# Minibinder variants against an IclR family transcriptional regulator from Gammaproteobacteria

Target sequence: MNTNRPRPGVSGVASADRVLTVLTAFRIGDAALSLAELANRTGLIKSTIMRLVVSLEKYGLVTRLADGNYILASEVVRLNAVYQDSHDVGRHIMPRLHQLTEESGETASFYVRHGAYRLCQYRVNSPHRLRLHLQPGDMRPMDQAAGAQALQTPYAVAKAGIIPFYSCGATDPHASSVALPIYDAQEELLGALVISGPANRLSLERAQTLYEVLREAADELTRSLGGKPLYGTDQAKRKPRKDE

Starting binder sequence: SEEKLDQFEKAVRSLLYVLAGRTFDDIDFESDNLDEQLDKIAKENLSEEKYQQFKQNYRFRKLVYH

Modelled complex:
């Protein structure tokens, strides 16, 4: 069935939408937000925000500091724990990120689509002193970066052809990355697996070498999620060799 | 090898599809002027930002598969 109804529109509950708008206005890098900053980010007037924050405080999602500024509060931590527990994906992703960082020496990350942004959901930082420091929760625009390109790749395209992505100087002129999209067992885009580092270390030729490491990790991740590997390292038919 | 050439063609077609949102049927991958063909297609069909993405990723695919 799935006949599209006439535009379901942006219906919902307007007051709920406004509360959620305030809640989602917080970003990585915020120390705390003033009422004026919240108004600027949300387009809501301060008196409206003050009323909405009462509810957010009541549910432990936001708290007001002594200086009058606002921060996210502990219910967010609990909700993240519930999310992690119910999705089981981190148990598969983190070992692959550790593998990538060990084998490449560079930062490994897993990005997901989040509206017009790519959200860093998991990360293992490079052991090098000079490295890209990225934080889980970091949001970046869907720009020219390899991870962003991977997140825009439909399953049918990835299945039909090899789709390694490389970028240098996209988000940061001193950074480069190599990426592959990851699809779940339902053939839906789950995210992008990314190796990133300083451009002078992660050259185009280095990216070629790292692509082999990346596609192996991507296929292992896909297998562990019950999906069909796409990148030619797994033969789902291959058996592990006996100890020798 | 022939296998790598086939993968290269698929990888380039996929790159164009991701960036342009469509397929392009009039590409002769065995031609000596392949680079010119692809550059023309990319310039005519992509924004400046996506054209730069194409150039970086075409070079990468050549290195990996060609």
């Amino acid at each position: 069935m799935n006949t599209n109804r006439p535009r379901p529109g942006v219906s919902g509950v307007a007051s709920a939408d406004r509360v959620l708008t305030v809640l989602t206005a917080f970003r990585i890098g915020d120390a705390a937000l003033s009422l004026a900053e919240l108004a600027n980010r949300t387009g809501l007037i301060k008196s409206t925000i003050m009323r909405l924050v009462v509810s957010l405080e009541k549910y432990g999602l936001v708290t007001r500091l002594a200086d009058g500024n606002y921060i996210l509060a502990s219910e967010v931590v609990r909700l993240n724990a519930v999310y992690q527990d119910s999705h089981d994906v981190g148990r598969h992703i983190m070992p692959r990120l550790h593998q990538l960082t060990e084998e490449s020496g560079e930062t490994a990350s897993f990005y997901v689509r989040h509206g017009a942004y790519r959200l860093c959901q998991y990360r293992v930082n490079s052991p090098h002193r000079l490295r890209l420091h990225l934080q889980p929760g970091d949001m970046r625009p869907m720009d020219q970066a390899a991870g962003a390109q991977a997140l825009q790749t439909p399953y049918a395209v990835a299945k039909a052809g090899i789709i390694p992505f490389y970028s240098c100087g996209a988000t940061d002129p001193h950074a480069s990355s190599v990426a592959l999209p990851i699809y779940d067992a339902q053939e839906e885009l789950l995210g992008a697996l990314v190796i990133s580092g300083p451009a002078n270390r992660l050259s185009l030729e280095r990216a070629q070498t790292l692509y082999e490491v990346l596609r192996e990790a991507a296929d292992e991740l896909t297998r562990s999620l019950g999906g069909k590997p796409l990148y030619g390292t797994d033969q789902a038919k291959r058996k592990p060799r006996k100890d020798e | 090898s022939e296998e790598k050439l086939d993968q290269f063609e698929k990888a380039v077609r996929s790159l164009l599809y991701v960036l342009a949102g469509r397929t392009f049927d009039d590409i002769d991958f065995e031609s000596d002027n392949l680079d010119e063909q692809l550059d023309k297609i990319a310039k005519e069909n992509l924004s400046e930002e996506k054209y730069q993405q194409f150039k970086q990723n075409y070079r990468f695919r050549k290195l990996v598969y060609h």

Every structure here, and every gain, loss or lack of change, is computed rather than measured.

1. The binder mutations L15A and F60V are predicted to destabilize the complex severely. In the starting design, L15 rests on target F165, while F60 in helix 3 sits among target P164, Y166, V178, L204, A207 and Q208. The mutant cannot be placed reliably, plausibly because both smaller side chains give up nonpolar contact. The starting design remains the incumbent.

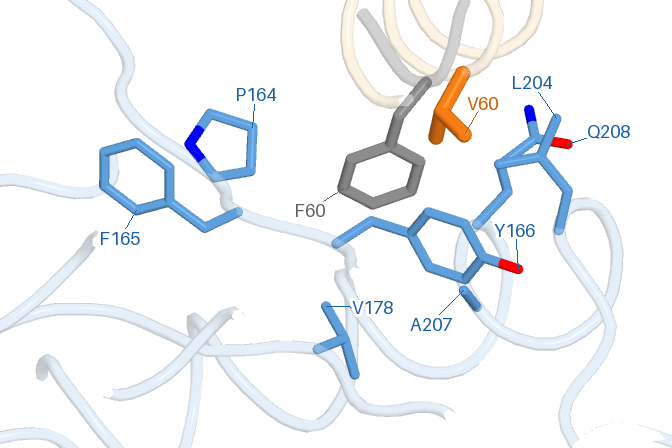
F60V overlaid on the earlier pose near target P164, Y166 and L204, with the old side chain gray, the new one orange and target residues blue. Dashes in these pictures mark polar contacts in a single prediction; the discussion ignores those that don't recur across predictions.

2. N57I with F60A is predicted to bind far more weakly. Binder N57 hydrogen-bonds to target Q149 and the backbone of target Y166, which an isoleucine side chain cannot do, and alanine removes the ring at 60. No dependable pose emerges, and either loss could be responsible.

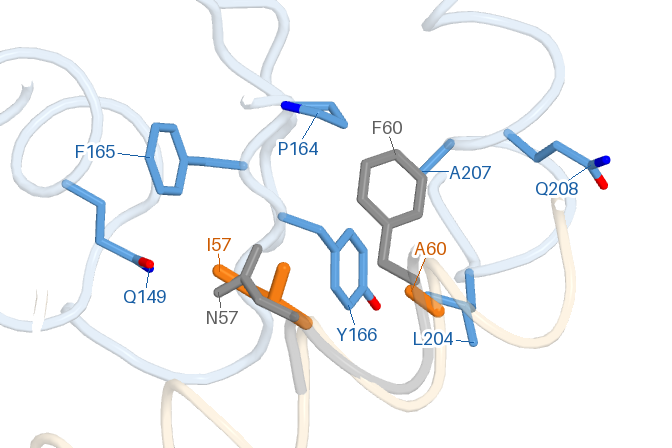
N57I and F60A overlaid on the earlier pose, with target Q149, Y166 and L204.

3. S14L with L63K underperforms in silico. Binder S14 only grazes the target around V157 and G161, whereas L63 lies against target L204, E205 and Q208. A charged lysine may suit L204 less well than leucine does, but the mutant's placement is too uncertain to tell.

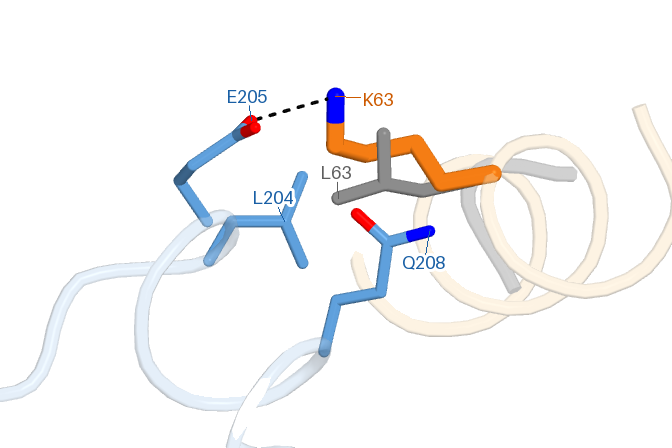
L63K beside target L204, E205 and Q208.

4. V18L with R61A is predicted to bind far more tightly. In binder helix 1, the longer leucine keeps valine's contacts with target T153 and F165 and also reaches V157. Alanine at 61 gives up most of arginine's contact with target I163. Better nonpolar coverage and removal of a bulky charge may both contribute, and this mutant becomes the incumbent.

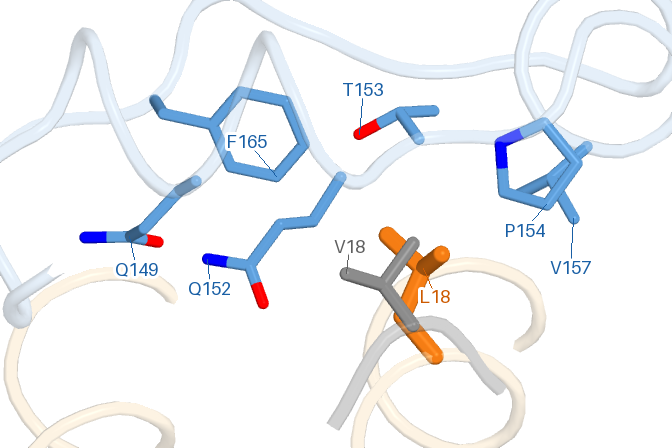
V18L among target T153, V157 and F165.

5. N57I with F60N is expected to hurt badly. The hydrogen-bonding amide facing target Q149 and Y166 becomes nonpolar, while the ring in the largely hydrophobic pocket becomes a small amide. Both seem mismatched to their surroundings, and no convincing bound arrangement is found.

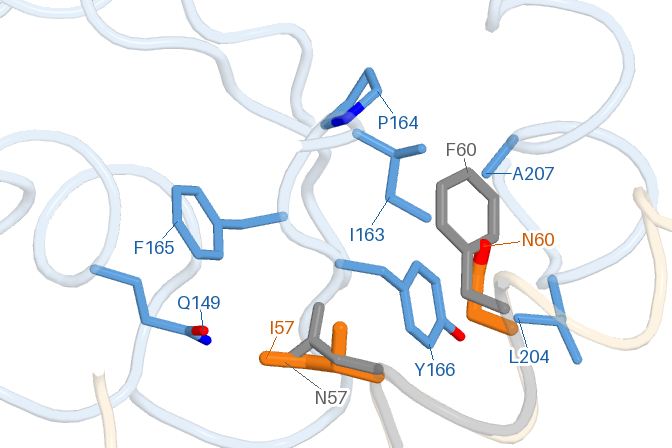
N57I and F60N superimposed on the earlier pose, near target Q149, Y166 and A207.

6. With L5A and H66S, the modelled interface improves. Neither original residue holds a steady target contact, and of the replacements only S66 brushes the target, at Q208. Elsewhere, binder S14 gains a hydrogen bond to the target V157 backbone and contacts with G161 and I163, while binder L18 loses target T153 and V157, and binder F60 loses target I163. The benefit may be indirect. Both mutations join the incumbent.

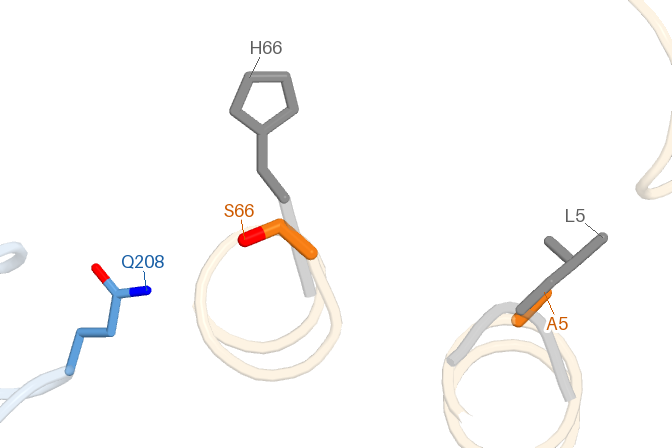
H66S and L5A, with target Q208.

7. S14A with Q56E leaves predicted binding about the same. Alanine loses serine's hydrogen bonds to the backbone of target V157 and G161 but still lies against G161 and I163. Glutamate keeps glutamine's bond to the target C168 backbone and adds contact with Y166 and S167. The effects may be small or may cancel, and neither mutation is kept.

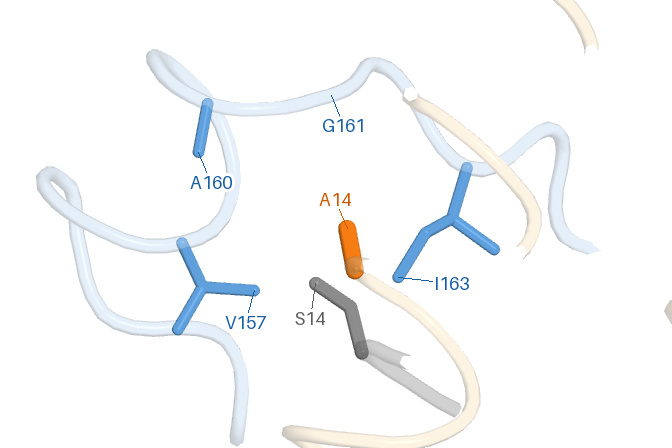
S14A beside target V157, G161 and I163.

8. S14A with R59A is roughly neutral in silico. The same serine hydrogen bonds disappear, and trimming binder R59 removes most of its contact with target L204. Neither interaction therefore appears essential. The incumbent is unchanged.

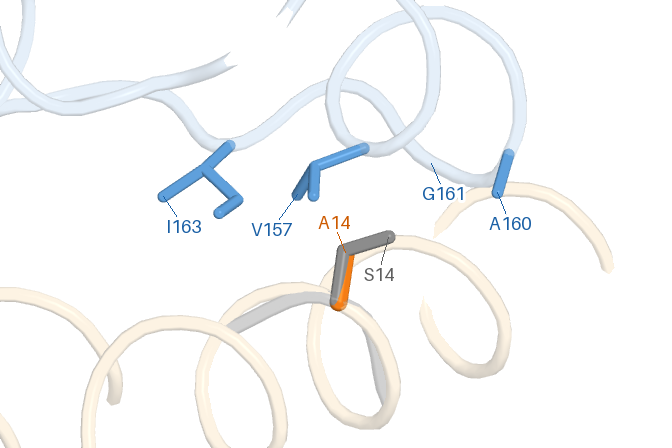
S14A with target V157, A160, G161 and I163.

9. E49K with F60K is predicted to destabilize the complex greatly. Binder E49, which touches target Q144, reverses its charge, and lysine replaces the ring enclosed by target P164, Y166, L204 and their neighbors. Burying a charge there is a likely cost, though the mutant has no trustworthy pose to inspect.

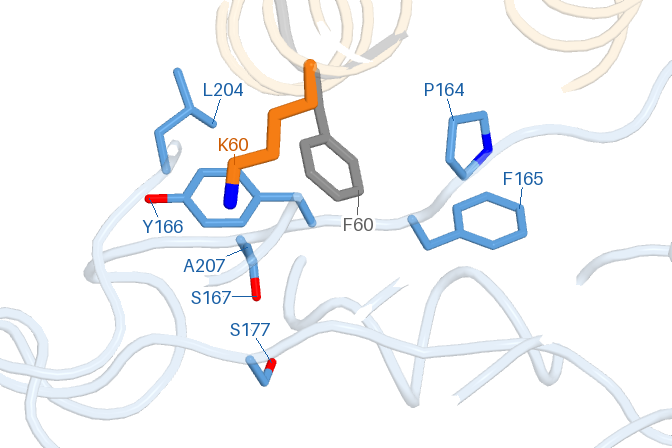
F60K overlaid on the earlier pose, among target P164, Y166 and L204.

10. Q56Y with N57W underperforms by a wide margin in silico. The incumbent's two amides bond to target Q149 and the backbone of target Y166 and C168. Large aromatic side chains probably cannot reproduce that geometry along the strand, and the binding mode is left unresolved.

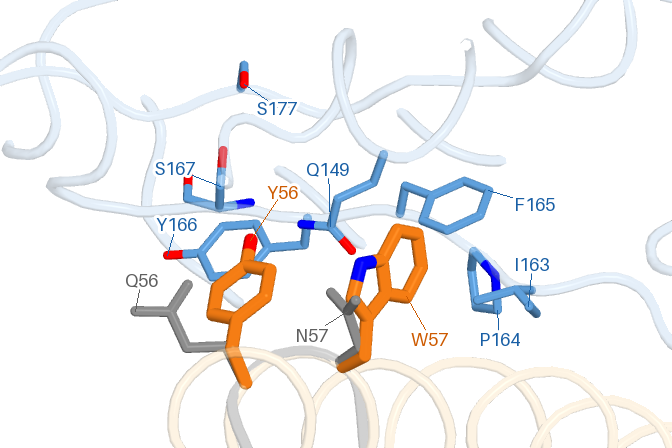
Q56Y and N57W superimposed on the earlier pose, near target Q149, F165 and Y166.

11. E3Q with S66F is expected to hurt. Binder position 3 has no steady target contact either way, and phenylalanine loses serine's faint touch on target Q208. Binder S14 loses its bond to target V157 and its packing on G161 and I163, although binder L18 and Q56 gain contacts. The mutated residues' own contacts do little to explain the decline.

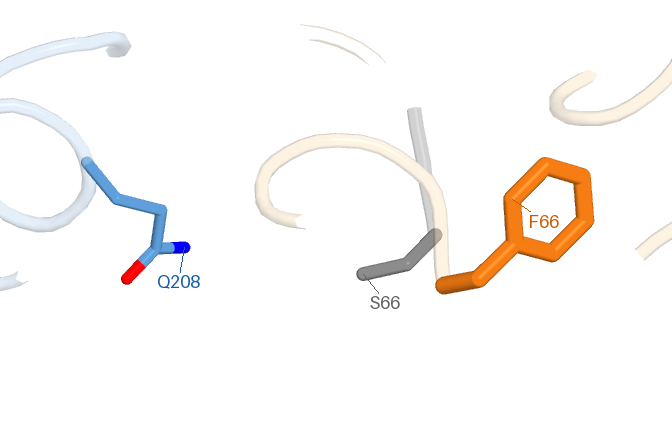
S66F with target Q208.

12. With Q56M and V64M, the modelled interface deteriorates sharply. Methionine at 56 touches target Y166 but forfeits the hydrogen bond to the C168 backbone. At 64, the longer chain keeps target Y211 but trades P164 for I163 and Q208. Binder S14 also loses contacts. The missing bond, a poorer fit at 64, or both could account for the result.

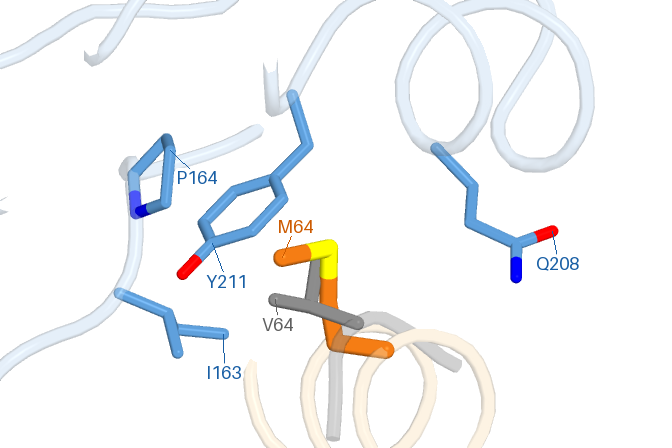
V64M among target I163, P164, Q208 and Y211.

13. E49H with N57Y is predicted to bind much more weakly. Histidine preserves the contact with target Q144. Tyrosine lies against target I163 and F165 and bonds to the I163 backbone, but asparagine's bonds to target Q149 and Y166 are gone, as are several contacts of binder S14. The new interactions apparently do not replace the old ones.

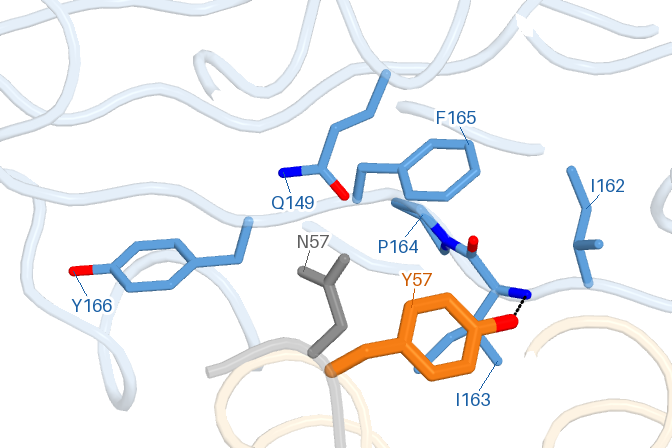
N57Y near target Q149, I163, F165 and Y166.

14. F60A with L63S is expected to hurt severely. Binder F60 and L63 both cover target L204 and Q208 from successive helical turns. Shrinking them together removes much of that nonpolar surface, which may be why the mutant has no well-defined position on the target.

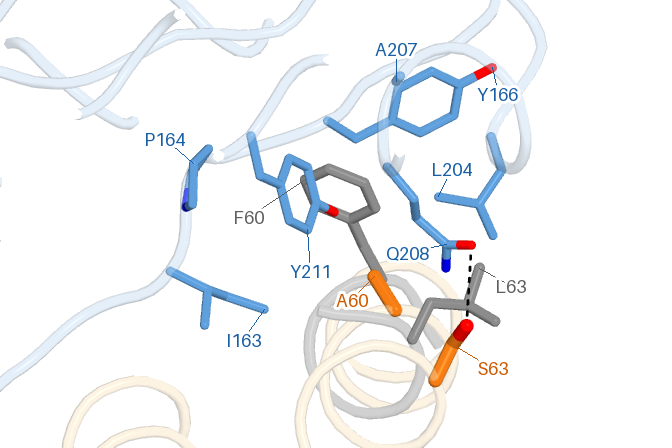
F60A and L63S with target Y166, L204, Q208 and Y211.

15. L15A with L63F underperforms heavily in silico. Alanine loses the contact that L15 makes with target I163 in the incumbent. Phenylalanine keeps leucine's interactions with target L204 and Q208 and adds E205. Elsewhere, binder S14 and N57 lose their bonds to the backbone of target V157 and Y166, respectively, suggesting that one or both mutations disturb how the binder sits.

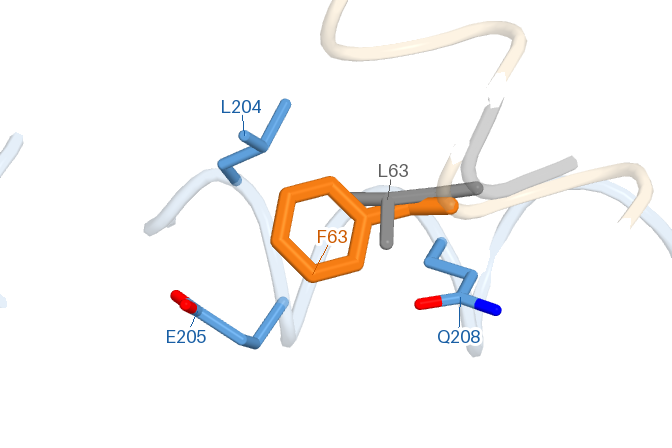
L63F beside target L204, E205 and Q208.

16. R59P with A61E is predicted to destabilize the complex strongly, and no reliable pose results. Since R59A is tolerated in mutant 8, distortion of helix 3 by proline is a likelier cause than lost contact with target L204. Glutamate also brings bulk and charge to where A61 now meets target P164.

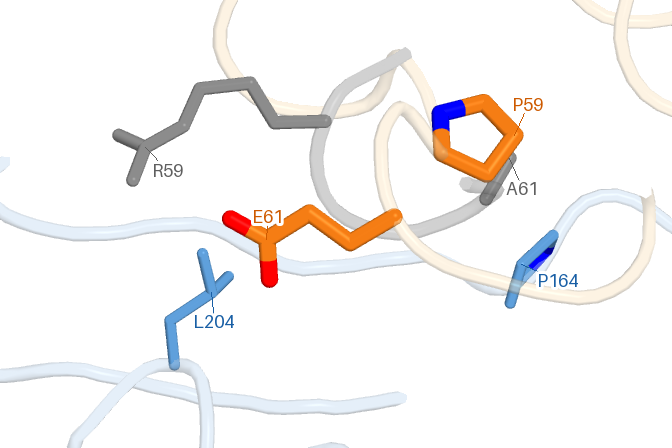
R59P and A61E overlaid on the earlier pose, with target P164 and L204.

17. With K10M and S14F, the modelled interface deteriorates greatly. Binder position 10 only skims target A160 and G161 before and after. Phenylalanine at 14 lies against target V157, A160 and I163 without serine's hydrogen bonds. Alanine loses those bonds with little apparent cost, so excess bulk beside this target loop is the more plausible problem, though K10M may contribute.

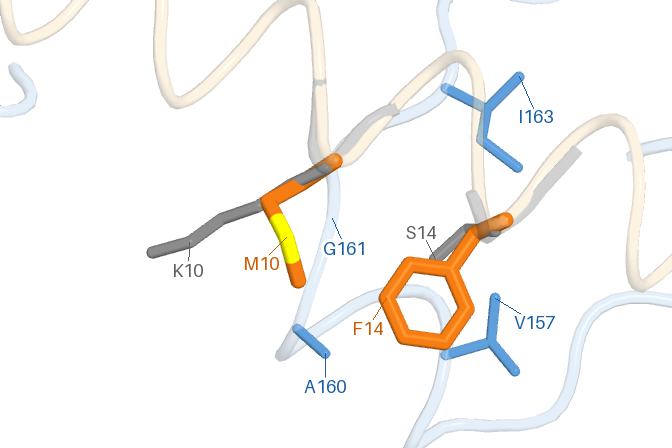
S14F and K10M near target V157, A160, G161 and I163.

18. L18Q with Y65W is predicted to bind more weakly. Glutamine gains hydrogen bonds to target T153 and the Q149 backbone but loses leucine's contact with target F165. Tryptophan stays on target P164 without tyrosine's bond to the I162 backbone. The new polar contacts seem not to repay these losses.

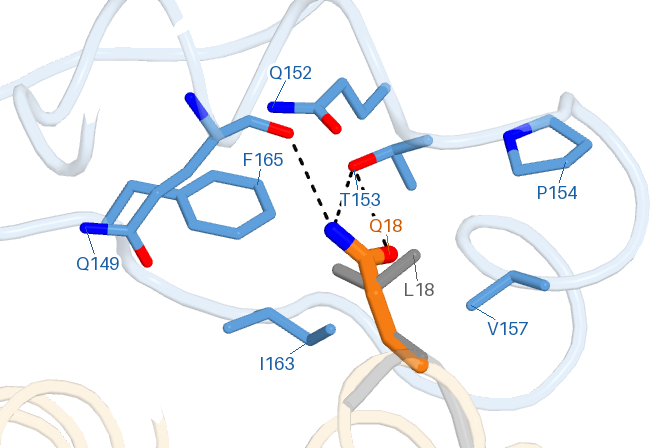
L18Q among target Q149, T153, I163 and F165.

The best design overall is mutant 6, which carries L5A, V18L, R61A and H66S and is predicted to bind far more tightly than the starting design.

Final binder sequence: SEEKADQFEKAVRSLLYLLAGRTFDDIDFESDNLDEQLDKIAKENLSEEKYQQFKQNYRFAKLVYS

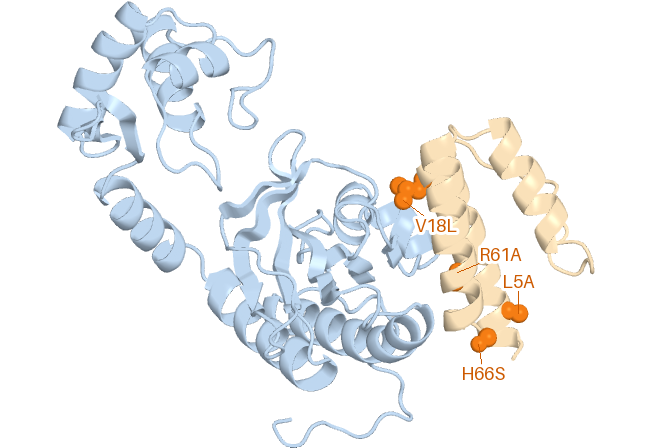
The final complex, with the target pale blue, the binder pale orange and side chains that differ from the start as orange spheres.

The predictions favor a binder whose helix 3 combines a hydrophobic anchor with hydrogen bonds to the target's strand, although paired mutations make each residue's role an inference. Binder F60 fills the pocket between target Y166 and the helix bearing L204 and A207, with binder L63 and V64 alongside. Position 57 favors asparagine, bridging target Q149 and the Y166 backbone. Position 56 accepts glutamine or glutamate, either of which bonds to the target C168 backbone. Alanine suits position 61, while arginine at 59 appears dispensable.

On binder helix 1, the predictions favor leucines at 15 and 18 against the target's I163 and F165 patch, and a small serine or alanine at 14. They argue against small or polar replacements for F60, nonpolar or aromatic residues at 56 and 57, bulk at 14, and proline within helix 3.